Point mutations in a minibinder against an Alcanivorax heme NO-binding protein

The target was a heme NO-binding domain-containing protein from Alcanivorax, modelled with this sequence: MHGVIVSNFKTYLDEFLGADAWGDVIAGAGLDGKTYLPVALYPDAEMEALLEAAVNATGLRREDLLADFGEWVIGPLVRMYQAMIPADWGTQALLLNMQTIHERVLKLKDPAASAPNIQVRQCGEDTLEIHYLSHRNMAPMILGAVKGLAEHFQETAQLLAAEEIAAEDGTQSGECRFLFQLHSQCLANQDVG

The binding site was largely helical, with a broad hydrophobic surface bordered by polar and charged residues. The starting binder had 63 residues: QSAFEAEVYNLYKEVLEDLREEIGDEEEVKKMERPLYFVVHMFYFFVFAFGSDEEVRLRQRPQ

Binder helix 2 supplied most of the hydrophobic contacts, helix 1 presented acidic side chains to target R104 and K109, and a short loop led into helix 3, which also met the target. Each design added one mutation to the current lead, the best sequence up to that point. All structures and outcomes described here were computed predictions, not laboratory measurements.

The E22K design was built from the starting sequence and was predicted to be the weaker binder. In helix 1, E22 had formed a salt bridge with target R104, whereas the lysine hardly reached that residue. Replacing an attractive charge with a repulsive one probably explained the loss.

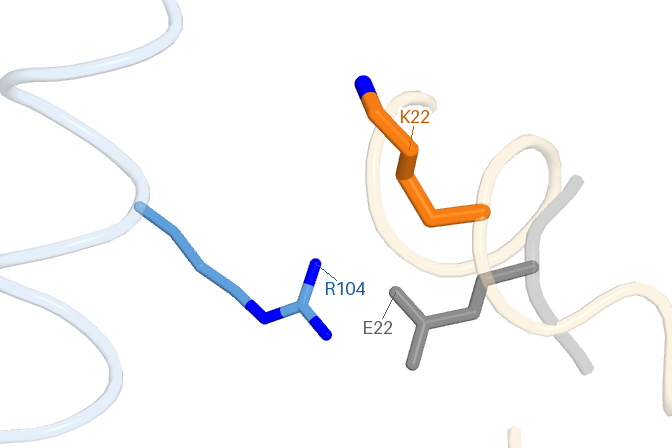
E22K beside target R104, with the old side chain in gray, the new one in orange and target residues in blue. Each close-up shows one of several predicted models, with close polar atoms joined by dashes; a bond that most other predictions lack is treated as absent in the text.

E22Q, at the same position, made the binder inferior to the starting sequence in predicted binding. Glutamine still hydrogen-bonded to target R104 but could not form a salt bridge. Since it closely matches glutamate in size, the result suggested that the negative charge itself mattered, and E22 was retained.

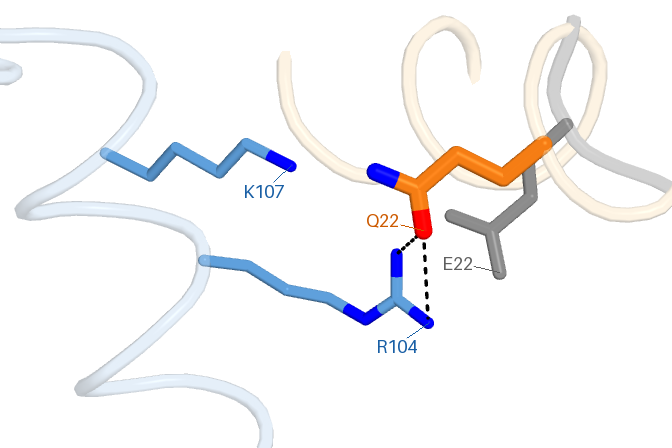
E22Q with target R104 and K107.

For F48A, computed affinity was higher than that of the starting sequence, and this design became the current lead. The helix 2 phenylalanine had rested against target H2, V4 and I5. Alanine gave up V4 but kept the others, along with a backbone hydrogen bond to target R136. Elsewhere, binder F4 reached target H2, and binder D53 and V56 met target L41. The ring may have crowded this spot, so that removing it let neighbouring segments settle closer.

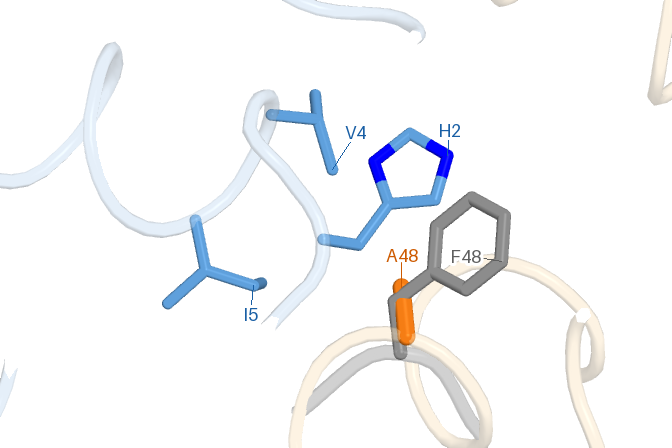
F48A with target H2, V4 and I5.

With S52Q in place, predicted binding fell sharply, and the mutation was dropped. The loop serine had only grazed target N117 and R136, and glutamine grazed N117 alone, so direct contacts explained little. The adjacent binder D53 lost its hydrogen bond to the backbone of target M1, and binder V56 lost target L41, hinting that the longer side chain disturbed the entry into helix 3.

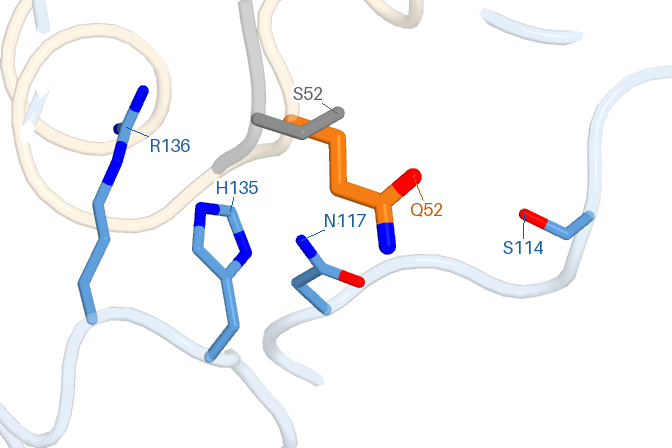
S52Q with target S114, N117, H135 and R136.

E5D was modelled next and appeared to leave binding unaffected, so the lead stood. In helix 1, both glutamate and aspartate made only marginal contact with target Y81. Shortening the side chain while preserving its charge presumably put little at stake.

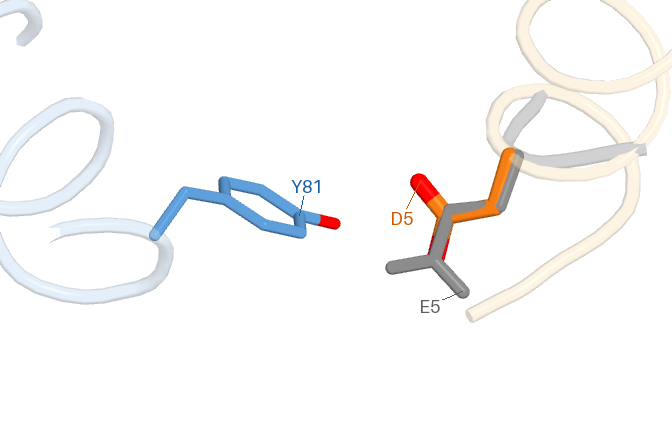
E5D with target Y81.

The E55L design was expected to bind about as strongly as the current lead and was not kept. In helix 3, glutamate had hydrogen-bonded to target N117, while leucine lay against target H2 and L41. Nearby hydrogen bonds were also exchanged, and the gains and losses may have cancelled.

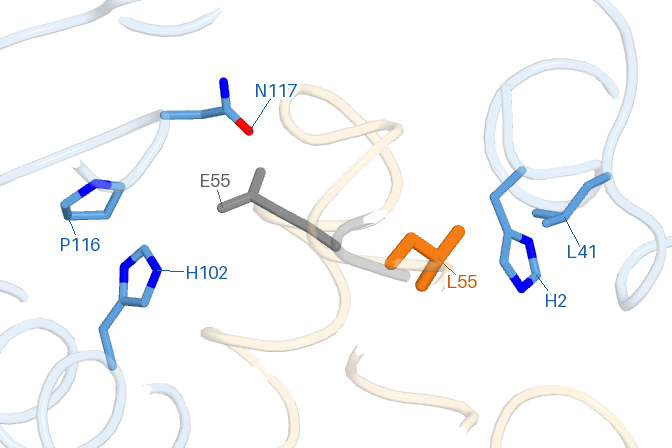
E55L with target H2, L41, H102, P116 and N117.

The F43L design, built from the current lead, was predicted to be the stronger binder and replaced it, carrying F48A forward. The helix 2 phenylalanine had contacted target I101, H102 and V105. Leucine traded V105 for target M98, and binder F46 gained contact with target I118. A smaller, branched side chain probably fitted this hydrophobic patch better than a flat ring.

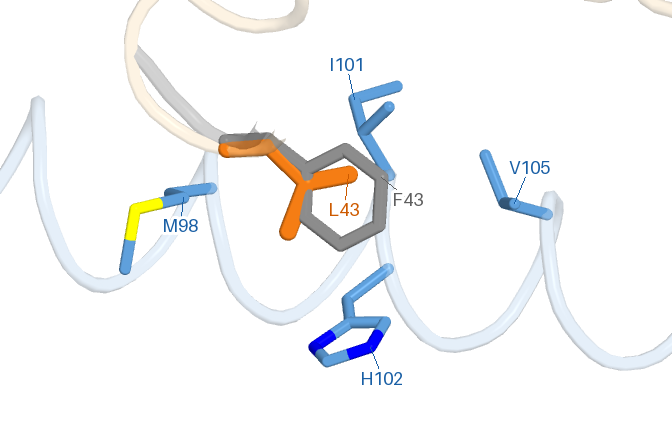
F43L with target M98, I101, H102 and V105.

In modelled binding, E14R left the design inferior to the current lead, and it was discarded. The helix 1 glutamate had formed a salt bridge with target K109, whereas arginine leaned against target L108. Binder R61 also lost a backbone hydrogen bond to target K109. As at binder position 22, a positive charge seemed poorly suited to this basic edge of the site.

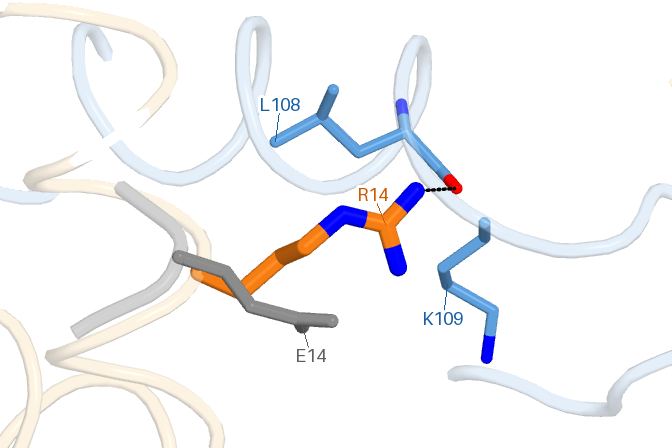
E14R with target L108 and K109.

For F46M, predicted affinity was similar to that of the current lead, which was retained. The helix 2 ring had touched target I74, L95, M98 and I118, and methionine kept only M98 and I118. A flexible hydrophobic side chain apparently sufficed, perhaps helped by a new contact between binder M42 and target M98.

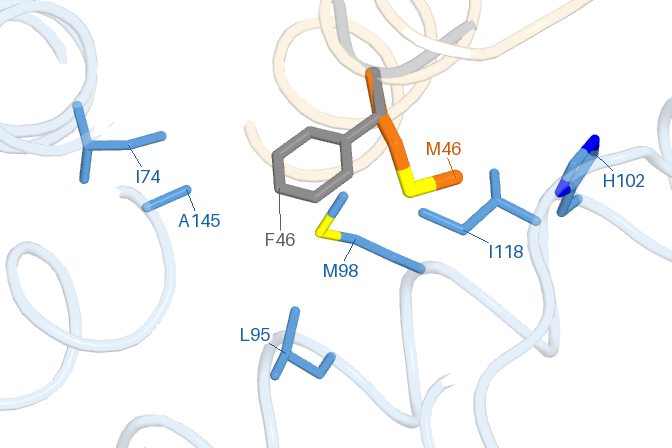
F46M with target I74, L95, M98, H102, I118 and A145.

With R59L in place, predicted binding rose, and the mutation joined F48A and F43L in the current lead. The helix 3 arginine had hydrogen-bonded to target H102, while leucine merely brushed target V105 and K109, so its own contacts did not explain the gain. Removing a positive charge near target K109 may have helped, and binder L58 now lay against that lysine.

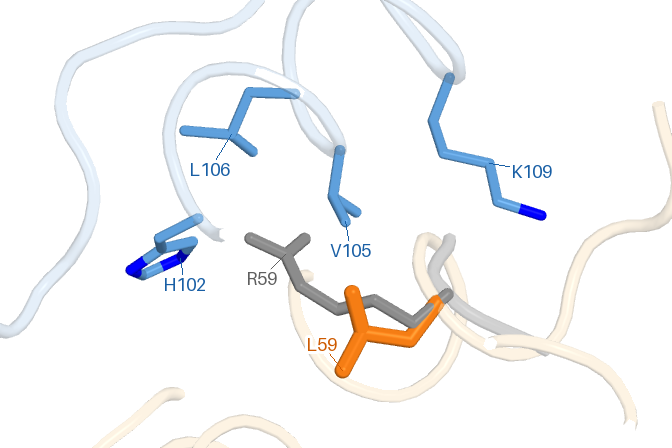
R59L with target H102, V105, L106 and K109.

When R34S was modelled, it appeared to have little effect on binding and was not adopted. Serine lost the hydrogen bond that the helix 2 arginine had made to the backbone of target A83, but stayed in contact with target M84. That bond therefore seemed dispensable.

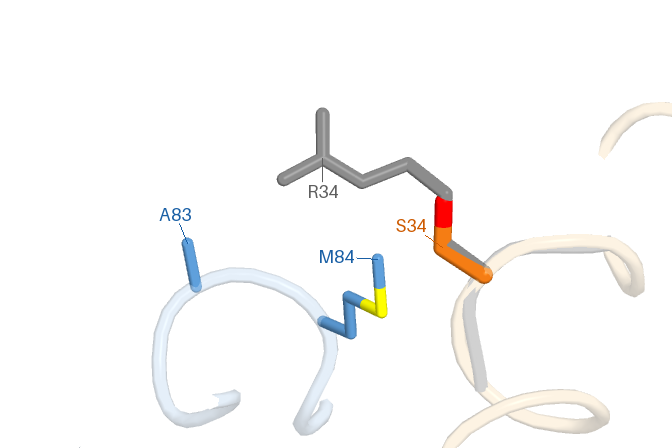
R34S with target A83 and M84.

The A49W design was predicted to bind about as strongly as the current lead, so alanine stayed. This helix 2 residue had touched only target I5, while tryptophan also reached target G70, V73, I74, M141 and A145. However, binder M42 lost target I74, and binder A48 lost target I5 and its backbone bond to target R136. The large ring may have gained its contacts at its neighbours' expense.

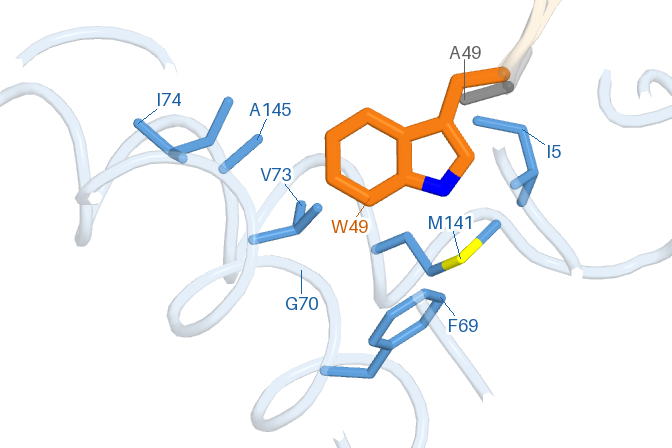
A49W with target I5, F69, G70, V73, I74, M141 and A145.

Built from the same lead, the F50L design was computed to be neither stronger nor weaker and was set aside. At the end of helix 2, phenylalanine had contacted target I118, Y132, M141 and I142. Leucine sat against target M138, M141 and I142 and made backbone hydrogen bonds to target Y132 and S134, which plausibly compensated for the missing ring.

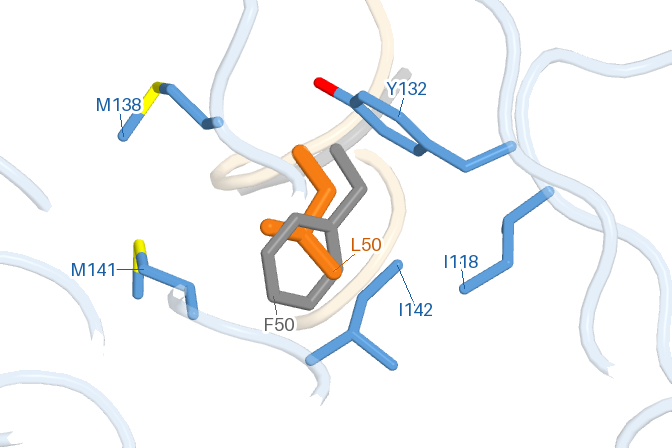
F50L with target I118, Y132, M138, M141 and I142.

E5Q left the binder on par with the current lead in predicted binding and was not carried forward. In this lead, E5 of helix 1 hydrogen-bonded to target Y81, and glutamine did the same. A tyrosine hydroxyl can pair with either an amide or a carboxylate, so the charge was probably unnecessary.

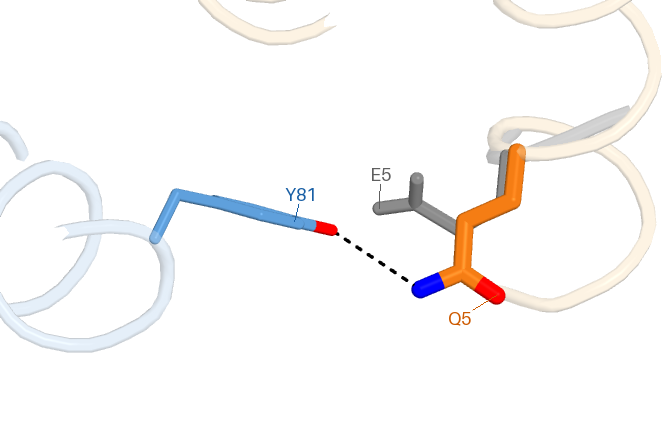
E5Q with target Y81.

For E55K, computed affinity was similar, and the current lead was unchanged. The helix 3 glutamate had lain against target P116 and N117, bonding to the backbone of the latter. Lysine instead hydrogen-bonded to target S114 and the backbone of target A115. This target loop apparently offered partners for either charge.

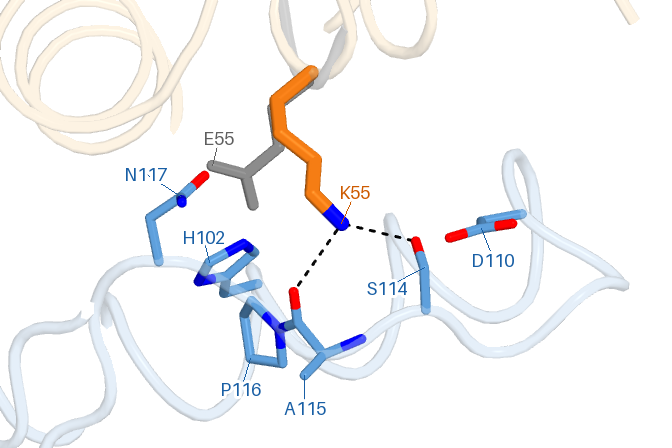
E55K with target H102, D110, S114, A115, P116 and N117.

The best design overall combined F43L, F48A and R59L. It was predicted to bind far better than the starting sequence, with a confidently modelled interface. Its sequence was: QSAFEAEVYNLYKEVLEDLREEIGDEEEVKKMERPLYFVVHMLYFFVAAFGSDEEVRLLQRPQ

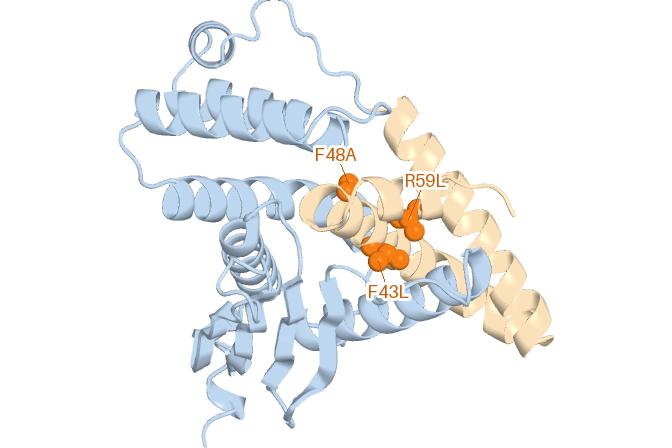
The final complex, with the target in pale blue, the binder in pale orange and the side chains of binder L43, A48 and L59 as orange spheres.

Taken together, the predictions favored a binder whose second helix carried the interface through hydrophobic side chains, notably F38, V39, M42, L43, F45, F46 and F50. Of these, positions 38, 39, 42 and 45 were never varied, so their roles were inferred from contacts alone. Fit appeared to matter more than bulk. Leucine at 43 and alanine at 48 were preferred to phenylalanine, methionine at 46 and leucine at 50 were tolerated, and tryptophan at 49 brought no net gain.

Around this core, the predictions favored glutamate at binder positions 14 and 22, facing target K109 and R104, and leucine over arginine at binder position 59. Binder positions 5, 34 and 55 accepted the substitutions tried. The changes to avoid were a positive charge at position 14, loss of the negative charge at position 22 and, above all, glutamine in place of the small loop serine at position 52.